# Reading a nanobody interface, substitution by substitution

Our starting design is a 122-residue nanobody modelled against antibiotic biosynthesis monooxygenase from Flavobacteriia. Its CDR1, CDR2 and part of its framework lie against a helical stretch of the target, while CDR3 reaches across to a neighbouring strand.

Target sequence: MTTKVITRLVHLQITIDRCADFEAFVGPRMGRIAAQPGCLGVRLLHGQPGHYFTVSEWVEEKDLEAYRDSSLFAEIWPTVKPWFAAKAEAWTTTQIPF

Starting nanobody: QVQLQESGGGLVQAGGSLRLSCAASGNISGIYFQGWYRQAPGKEREFVAGITHKGYITYADSVKGRFTISRDNAKNTVYLQMNSLKPEDTAVYYCAVDRRDHGYDSIDDTYWGQGTQVTVSS

Predicted starting complex, target first:
């Protein structure tokens, strides 16, 4: 069986005075991301102050792209964008087993 | 490069209406999202309304039911019909577009208009 399970990594820098707003808005919506077709899981992680990561896994790349074109993404991304302190970064990866 | 031309702002009495326009030109292939943001004096910029290339529409809660976004694809222009305006809607309104290149791992590039003033008098 060939699999193309992918991991999507997103790094966001949020202005310090908007971090509480960001968590309050995005946190309750994470379950809806996890429920997207082909989503195998998603985590919202906080690192240094203002630095957030989402880590999501998808059955294949087309599922990630469908999410990025979805009404849910269109609800989330424009809302949080004014709070960015720097340009968002993202990577689509596959696991290397060892 | 994407160029954005906003128009339609002005002064209006509470309860009135205005229609904003934003025409996009330049490298418009790959526009994924077109929308409006606003910034009131002393406040941070906030999302107002947007429409995706697939036609999904999103409104901020504060304008839902009063504002309507639409798009004329032939003119690459989005419109914001603002009805039942309140003094709290007073702000500079910014058109924004997100452009997405083909291929995975692309990161959206956001282009902003210069803004148009909307003033709602009581």
């Amino acid at each position: 069986m060939t699999t193309k399970v992918i991991t999507r990594l997103v790094h966001l820098q949020i202005t310090i005075d908007r971090c509480a707003d960001f968590e309050a808005f995005v946190g309750p919506r994470m379950g809806r991301i996890a429920a997207q077709p082909g989503c195998l899981g998603v985590r919202l992680l906080h690192g240094q102050p203002g630095h957030y990561f989402t880590v999501s896994e998808w059955v294949e790349e087309k599922d990630l792209e469908a999410y990025r074109d979805s009404s849910l993404f269109a609800e989330i991304w424009p809302t949080v964008k004014p709070w960015f302190a720097a340009k968002a970064e993202a990577w689509t990866t596959t696991q290397i087993p060892f | 490069q994407v160029q954005l031309q906003e128009s339609g702002g002005g002064l209006v009495q509470a309860g009135g209406s205005l229609r904003l326009s934003c025409a996009a030109s330049g490298n418009i292939s790959g526009i994924y999202f077109q929308g409006w943001y606003r910034q009131a004096p002393g406040k941070e910029r906030e999302f107002v309304a947007g429409i995706t290339h697939k036609g999904y529409i999103t409104y901020a809660d504060s304008v839902k039911g009063r504002f309507t976004i639409s798009r004329d694809n032939a003119k690459n222009t989005v419109y914001l019909q603002m009805n039942s305006l309140k003094p709290e809607d007073t702000a500079v309104y910014y058109c924004a577009v997100d452009r997405r290149d083909h291929g995975y791992d692309s990161i959206d590039d956001t282009y902003w208009g210069q803004g148009t003033q909307v003033t709602v008098s009581s």

Numbering runs sequentially along each chain and follows no antibody scheme. The binder's Phe33, Tyr37 and Phe47 gather around target Pro78, and its Tyr32 meets target Phe73. The binder's Lys54 and Arg100 form salt bridges with target Asp69, while its Asp98, Asp108 and Asp109 pair with target Lys81, Arg68 and Lys87, respectively.

All structures and binding effects here are computed, and only experiments could confirm them. Each step is compared with the parent sequence, meaning the best design so far, and its substitutions are carried forward only if they improve on it.

## Thr52 to Arg

What does Thr52 to Arg, in CDR2, do to predicted affinity? It lowers it sharply.

The threonine only grazes target Ala74. Arginine reaches target Asp69, but the binder's Thr58 loses its contacts with target Ala74 and Glu75. A positive charge near an aspartate looks attractive, yet fitting in so long a side chain probably unsettles the loop.

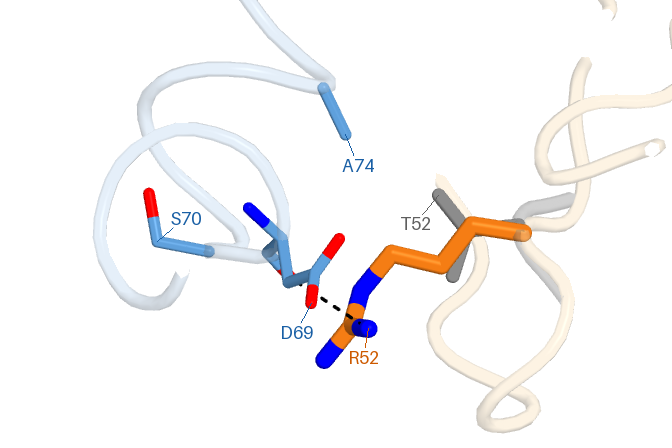
Thr52 to Arg near target Asp69, Ser70 and Ala74, with the old side chain gray, the new one orange and target residues blue. Here and below, any dashes link polar atoms that lie close in one sampled model; only those that persist from model to model count as bonds in the text.

## Tyr32 to Trp, Gly103 to Asn, Asp105 to Pro and Ser106 to Ile

Is predicted binding lower or higher after Tyr32 to Trp in CDR1, together with Gly103 to Asn, Asp105 to Pro and Ser106 to Ile in CDR3? Higher, and this becomes the parent sequence.

The larger ring of Trp32 keeps target Phe73 and adds Trp77. Pro105 stays against target Trp91, trading the aspartate's hydrogen bond to the target's Thr92 backbone for a main-chain bond with Ala90. Ile106 leans on target Lys87, where serine only brushed Arg8 and Arg68. Position 103 makes no lasting contact either way.

The binder's Ile107 also gains a main-chain bond with target Ala88, although its Asp108 loses the bridge to target Arg68. CDR3 seems to pair better with the target strand, but we cannot credit any one substitution.

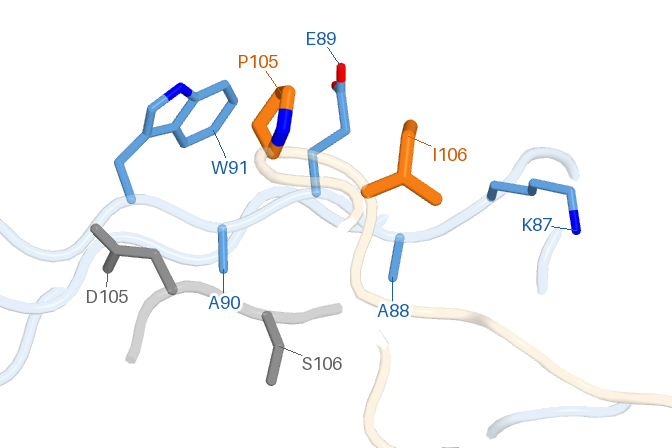
Asp105 to Pro and Ser106 to Ile beside target Lys87 through Trp91, with the old binder laid onto the new pose.

## Thr52 to Phe

Does the Thr52 to Phe variant gain or lose affinity? It is predicted to lose affinity.

The ring rests on target Ala74 and Pro78, offering more contact than threonine does, but the binder's His53 leaves target Asp69. Both larger residues tried here cost a neighbour its contact, which suggests that position 52 suits a small side chain.

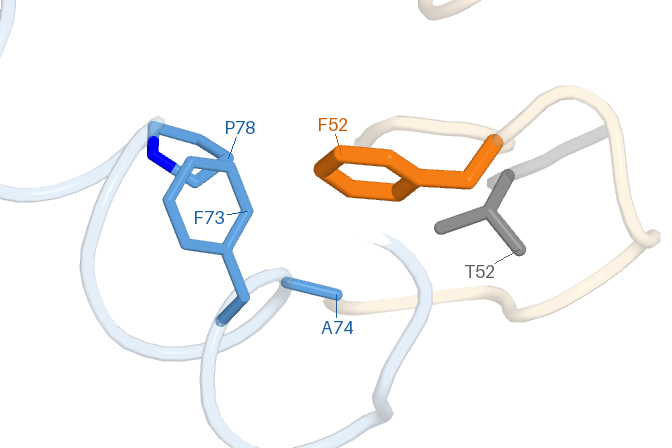
Thr52 to Phe with target Phe73, Ala74 and Pro78.

## Arg100 to Lys and Asp108 to Tyr

With Arg100 to Lys and Asp108 to Tyr in CDR3, do we have a stronger binder than the parent sequence? No, it is predicted to be much weaker.

Arg100 forms a salt bridge with target Asp69 and a hydrogen bond to the backbone of target Arg68. Lysine keeps the charge but makes neither, merely skimming target Glu65. Tyr108 gives up the aspartate's salt bridge with target Lys81 for a hydrogen bond to target Arg68 and contact with Phe73 and Trp77. The binder's Ile107 also loses its main-chain bond to target Ala88. The new aromatic contacts apparently cannot repay these losses.

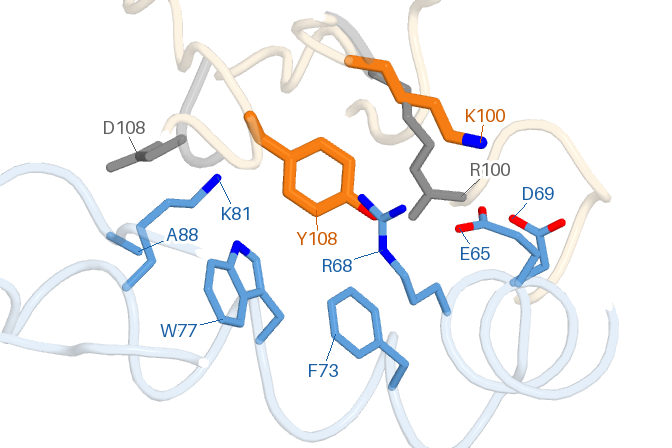
Asp108 to Tyr and Arg100 to Lys among target Arg68, Asp69, Phe73, Trp77 and Lys81.

## Phe33 to Leu and Arg99 to Lys

Are Phe33 to Leu in CDR1 and Arg99 to Lys in CDR3 harmful or helpful? Neither, by the prediction, so the parent sequence stays.

Leucine still offers a hydrophobic surface to target Pro78, and neither residue at position 99 holds on to the target. The binder's Tyr37 loses its hydrogen bond to the target's Pro78 backbone, while its Thr58 regains target Glu75. An aromatic ring seems unnecessary at position 33.

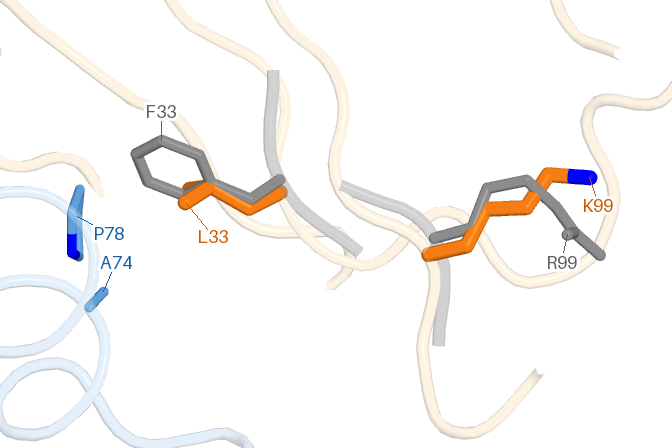
Phe33 to Leu and Arg99 to Lys, shown with target Ala74 and Pro78.

## Arg100 to Trp

Would Arg100 to Trp make this nanobody worse at binding or better? Far worse, in the model.

Tryptophan still lies against target Arg68, but both the bond to that residue's backbone and the salt bridge with target Asp69 disappear. Arginine beside another arginine might look like a flaw to remove. This single substitution suggests that its polar contacts are worth much more than any repulsion costs.

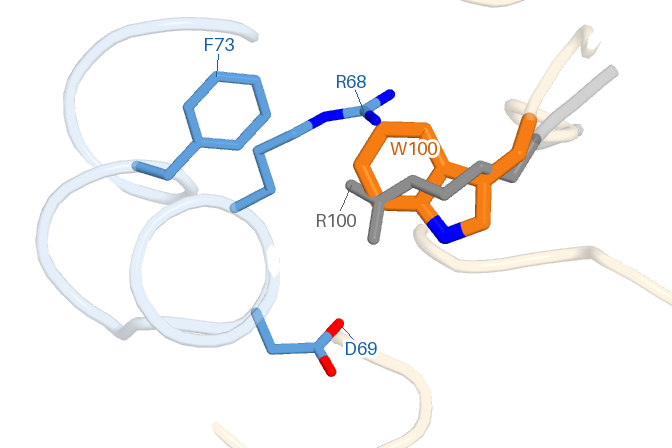
Arg100 to Trp beside target Arg68, Asp69 and Phe73.

## Asp98 to Ile

What does Asp98 to Ile, in CDR3, do to computed affinity? It raises it, and Ile98 joins the parent sequence.

A salt bridge with target Lys81 gives way to nonpolar contact with the same residue. Meanwhile the binder's Trp32 spreads onto target Ala74 and Pro78, and its Pro105 reaches target Glu89. Lysine has a long hydrocarbon stem that isoleucine can cover, and the binder's Asp108 already pairs with its charge, so the aspartate at 98 may have been redundant.

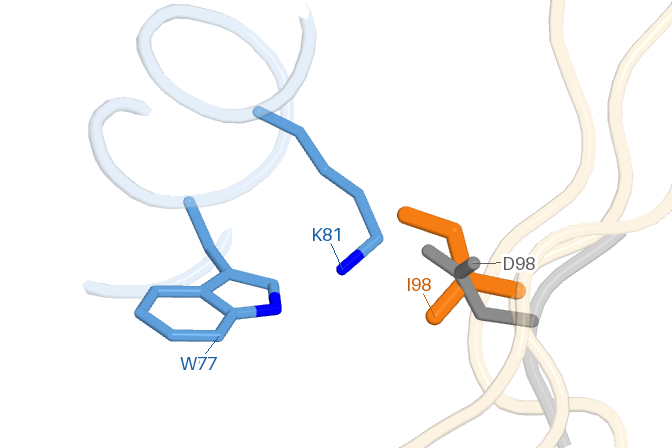
Asp98 to Ile next to target Trp77 and Lys81.

## Trp32 to Val and Tyr104 to Leu

Is modelled binding lower or higher after Trp32 to Val and Tyr104 to Leu? Much lower.

Trp32 covers target Phe73, Ala74, Trp77 and Pro78 and hydrogen-bonds to the target's Arg68 backbone. Valine keeps none of this, probably because it is too short. In CDR3, Leu104 loses the tyrosine's hydrogen bond and contact with target Trp91. This step alone cannot divide the blame.

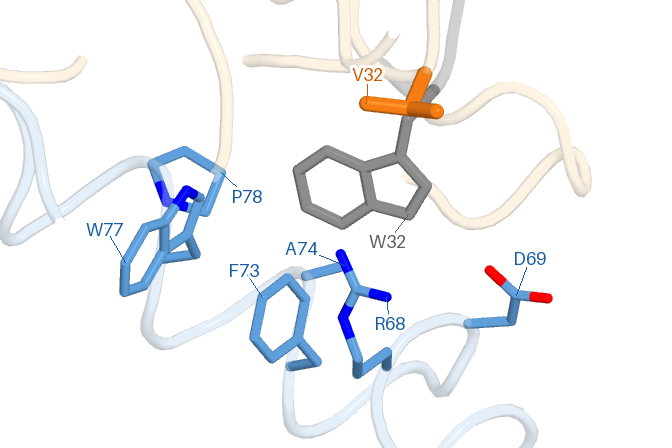
Trp32 to Val with target Arg68, Phe73, Ala74, Trp77 and Pro78.

## Phe33 to Leu and His102 to Thr

Does a variant with Phe33 to Leu and His102 to Thr gain or lose affinity? It gains predicted affinity, and both substitutions are carried forward.

Leu33 now only brushes target Pro78, position 102 in CDR3 has no lasting contact before or after, and the binder's Lys54 loses its salt bridge with target Asp69. The contacts do not explain the gain. Leu33 appeared earlier in a neutral pair, but on a different parent sequence, so Thr102 cannot simply take the credit.

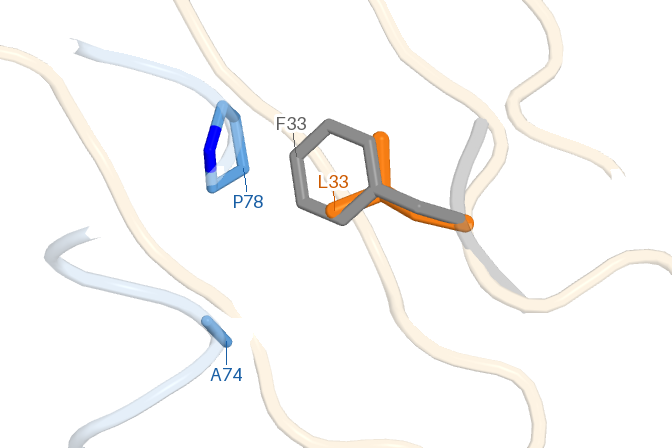
Phe33 to Leu near target Ala74 and Pro78.

## Tyr56 to Phe and Tyr104 to Leu

Do Tyr56 to Phe and Tyr104 to Leu give a stronger binder than the parent sequence? No, the prediction is about equivalent, and neither is kept.

In CDR2, Phe56 stays on target Ser70 and Ser71 but lets go of Asp69. Leu104 again loses target Trp91, at no evident cost. That points to Trp32 to Val as the likely cause of the earlier large drop.

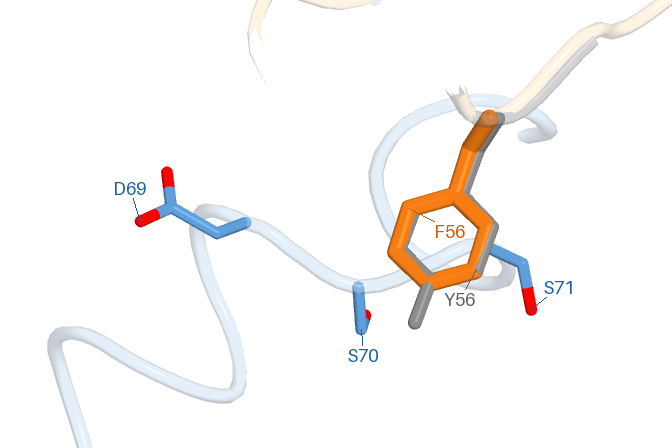
Tyr56 to Phe beside target Asp69, Ser70 and Ser71.

## Trp32 to Ile, Thr58 to Ala, Pro105 to Ile and Asp108 to Phe

Is it harmful or helpful to combine Trp32 to Ile, Thr58 to Ala, Pro105 to Ile and Asp108 to Phe? Very harmful, by the prediction.

The variant cannot be placed reliably on the target, so we can describe only what the old residues do. Trp32 covers the target's hydrophobic helical patch, Thr58 touches target Ala74, Pro105 lies along the target strand, and Asp108 bonds to target Trp77 and Lys81. Disturbing them together plausibly removes too much support.

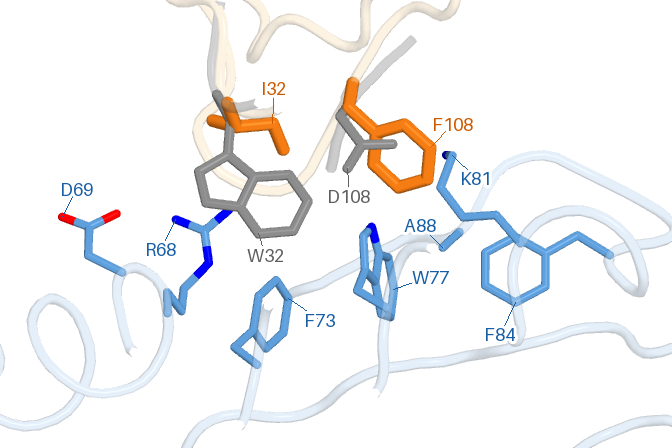
Trp32 to Ile and Asp108 to Phe near target Phe73, Trp77 and Lys81, with the variant laid onto the earlier design's pose.

## Ile107 to Leu

Would Ile107 to Leu, in CDR3, make binding worse or better? Neither, as modelled, so isoleucine stays.

Leucine preserves contact with target Trp77, Ala88 and Ala90, along with the main-chain bond to Ala88, and drops only target Glu89. The site appears to accept different branching when size and hydrophobic character are conserved.

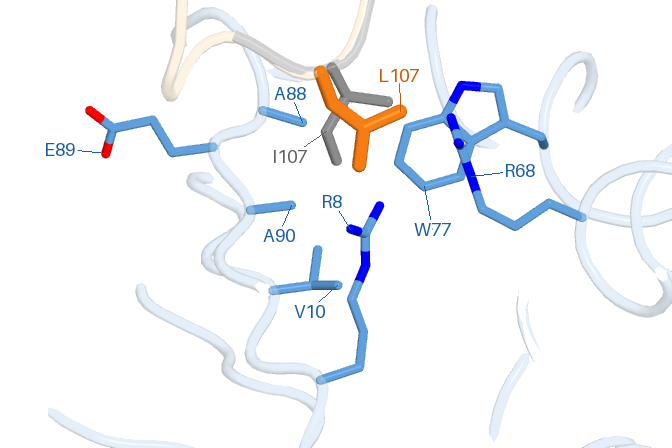
Ile107 to Leu among target Trp77, Ala88, Glu89 and Ala90.

## Tyr104 to Met, Pro105 to Arg, Ile107 to Gly and Asp109 to Gln

What do Tyr104 to Met, Pro105 to Arg, Ile107 to Gly and Asp109 to Gln do to expected affinity? They lower it.

Arg105 gains a salt bridge with target Glu89 but loses the main-chain bond to target Ala90. Gly107, with no side chain, gives up the isoleucine's contacts. Met104 leaves target Trp91, and neutral Gln109 cannot keep the salt bridge with target Lys87. The binder's Ile106 shifts onto target Ala88 and Ala90, perhaps partly filling the vacancy.

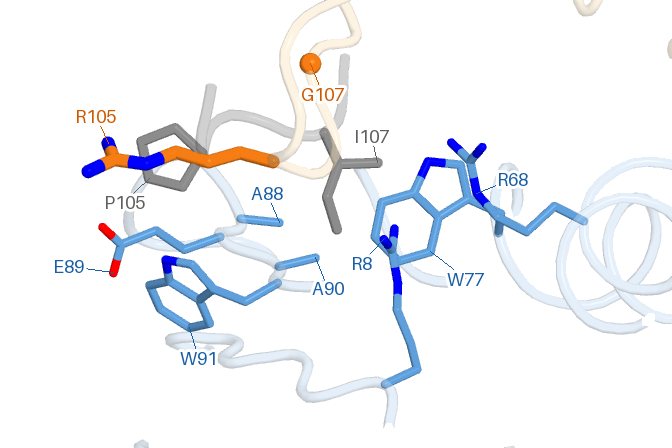
Ile107 to Gly and Pro105 to Arg with target Trp77 and Ala88 through Trp91.

## His53 to Met, Ile107 to Phe, Asp108 to Gly and Asp109 to Gly

Is predicted binding lower or higher after His53 to Met, Ile107 to Phe, Asp108 to Gly and Asp109 to Gly? Far lower.

In CDR2, Met53 loses target Asp69. Phe107 meets target Phe73 and Trp77 but abandons the strand, and the glycines give up the salt bridges with target Lys81 and Lys87. Adjacent glycines may also make CDR3 more flexible, so that holding its bound shape costs more.

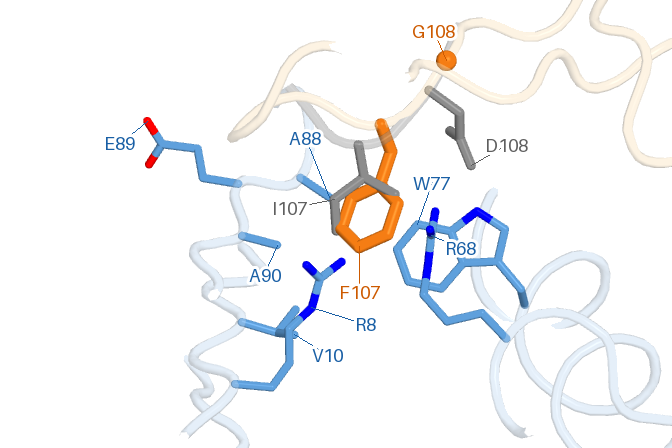
Ile107 to Phe and Asp108 to Gly near target Trp77, Ala88 and Ala90.

## Tyr56 to Arg, Thr58 to Ile, Pro105 to Val and Ile107 to Arg

Does the nanobody gain or lose affinity with Tyr56 to Arg, Thr58 to Ile, Pro105 to Val and Ile107 to Arg? It is predicted to lose a great deal.

Arg56 keeps target Ser70 and Ser71 and bonds to the target's Asp69 backbone, while Ile58 remains on target Ala74. Val105, however, scarcely reaches target Ala90 and Trp91, and Arg107 finds no stable partner. The binder's Asn103 gains hydrogen bonds to target Arg8 and Glu61 without rescuing the design. The likeliest trouble is the lost strand pairing, with a charge offered to a largely nonpolar site.

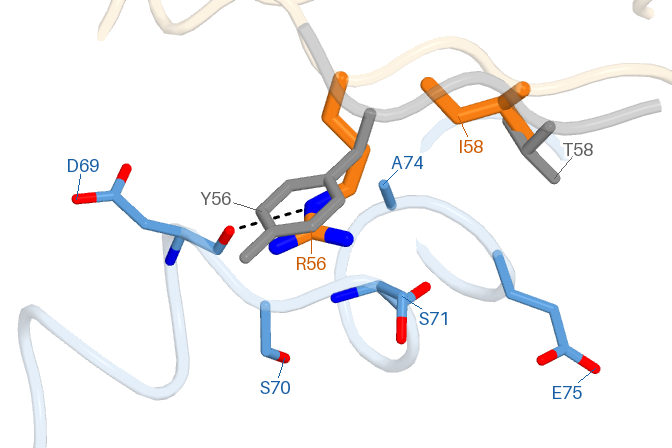
Tyr56 to Arg and Thr58 to Ile beside target Asp69, Ser70, Ser71 and Ala74.

## Thr58 to Ala and Tyr104 to Ser

Is the variant with Thr58 to Ala and Tyr104 to Ser a stronger binder than the parent sequence? No, it is computed to be about the same, and we do not carry it forward.

Alanine's methyl group is enough to touch target Ala74. Ser104 loses the hydrogen bond and ring contact with target Trp91, suggesting again that this interaction contributes little.

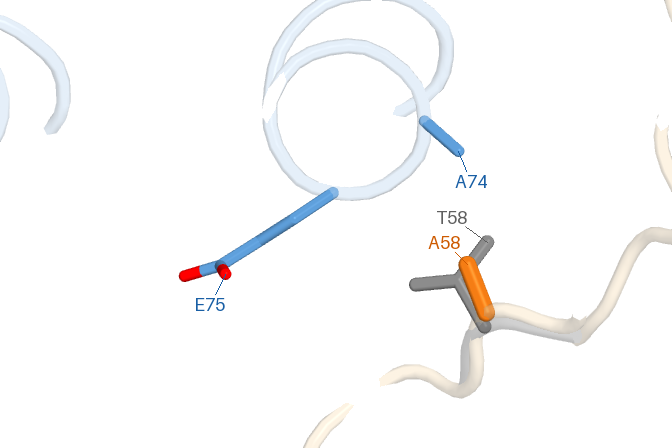
Thr58 to Ala next to target Ala74 and Glu75.

## Pro105 to Leu and Ile107 to Leu

Are Pro105 to Leu and Ile107 to Leu harmful or helpful? Harmful, according to the model.

Leu105 still meets target Trp91, and Leu107 still meets target Trp77 and Ala90, but their main-chain bonds to the strand are gone. Because Leu107 alone is neutral on this parent sequence, suspicion falls on losing the proline. Its ring restricts the backbone and may hold CDR3 in a shape suited to pairing.

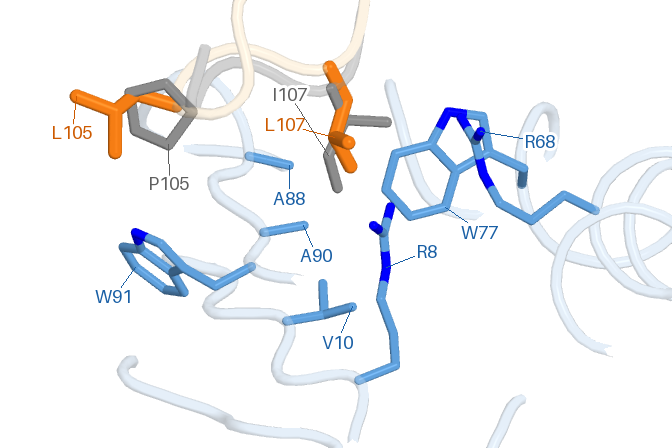
Ile107 to Leu and Pro105 to Leu with target Trp77, Ala88, Ala90 and Trp91.

## Arg100 to His

Would Arg100 to His make binding worse or better? Worse, by the prediction.

Histidine touches and hydrogen-bonds to target Arg68 but, being shorter and mostly uncharged, makes no salt bridge with target Asp69. A new hydrogen bond from the binder's His53 to that aspartate may soften the loss. No replacement tried at position 100 reproduces arginine's contacts.

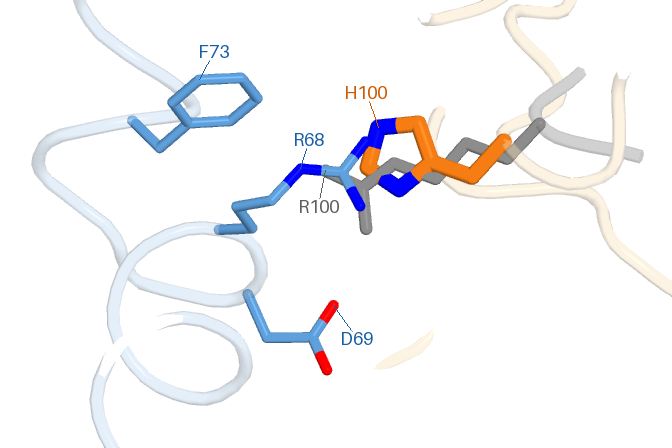
Arg100 to His beside target Arg68, Asp69 and Phe73.

## Tyr56 to Ser, Tyr104 to Val, Ile107 to Trp and Asp109 to Gln

What do Tyr56 to Ser, Tyr104 to Val, Ile107 to Trp and Asp109 to Gln do to predicted affinity? They lower it greatly.

Ser56 retains only target Ser71, Val104 loses target Trp91, and Gln109 loses the bridge to target Lys87. Trp107 lies against that lysine and bonds to the target's Ala88 backbone, leaving target Trp77 and Ala90. The binder's Pro105 also loses its main-chain bond. Tryptophan may be too bulky for the isoleucine's place, though the other substitutions could contribute.

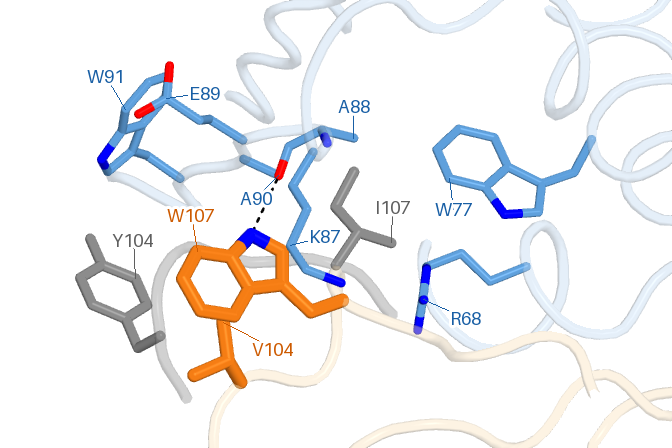
Ile107 to Trp and Tyr104 to Val near target Trp77 and Lys87 through Trp91.

## What does this target want from a binder?

The best design, predicted to bind far better than the start, carries Tyr32 to Trp, Phe33 to Leu, Asp98 to Ile, His102 to Thr, Gly103 to Asn, Asp105 to Pro and Ser106 to Ile. Its interface is modelled with confidence.

Final nanobody: QVQLQESGGGLVQAGGSLRLSCAASGNISGIWLQGWYRQAPGKEREFVAGITHKGYITYADSVKGRFTISRDNAKNTVYLQMNSLKPEDTAVYYCAVIRRDTNYPIIDDTYWGQGTQVTVSS

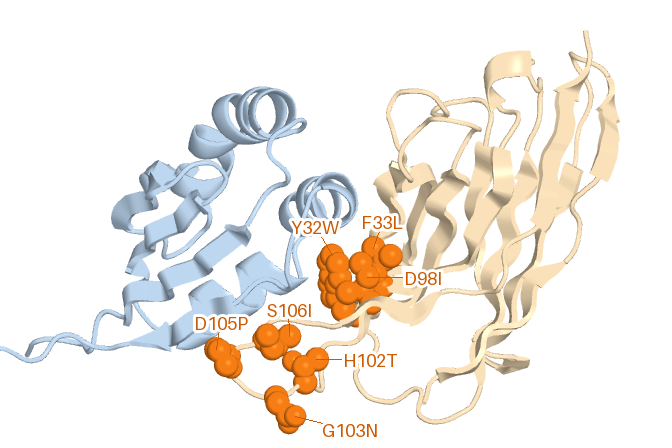
The whole final complex, with the target pale blue, the binder pale orange and side chains that differ from the start as orange spheres.

Along the target's helical face, the predictions favor a large aromatic at binder position 32 to cover target Phe73, Ala74, Trp77 and Pro78. They favor arginine at binder position 100 to engage target Asp69 and the Arg68 backbone, and isoleucine over aspartate at 98 against target Lys81.

Along the strand, they favor proline at binder position 105 and isoleucine or leucine at 107, with main-chain bonds to target Ala90 and Ala88. The binder's Asp108 and Asp109 seem worth keeping opposite target Lys81 and Lys87, although neither is tested alone.

Binder positions 33, 56, 58 and 104 tolerate some smaller side chains. The predictions argue against bulk at 52, shrinking Trp32, or replacing Arg100 or Pro105. Variants with glycine, arginine or an aromatic at 107 also fare poorly, always alongside other substitutions, so the safer choice there is a medium-sized aliphatic residue that preserves the strand pairing.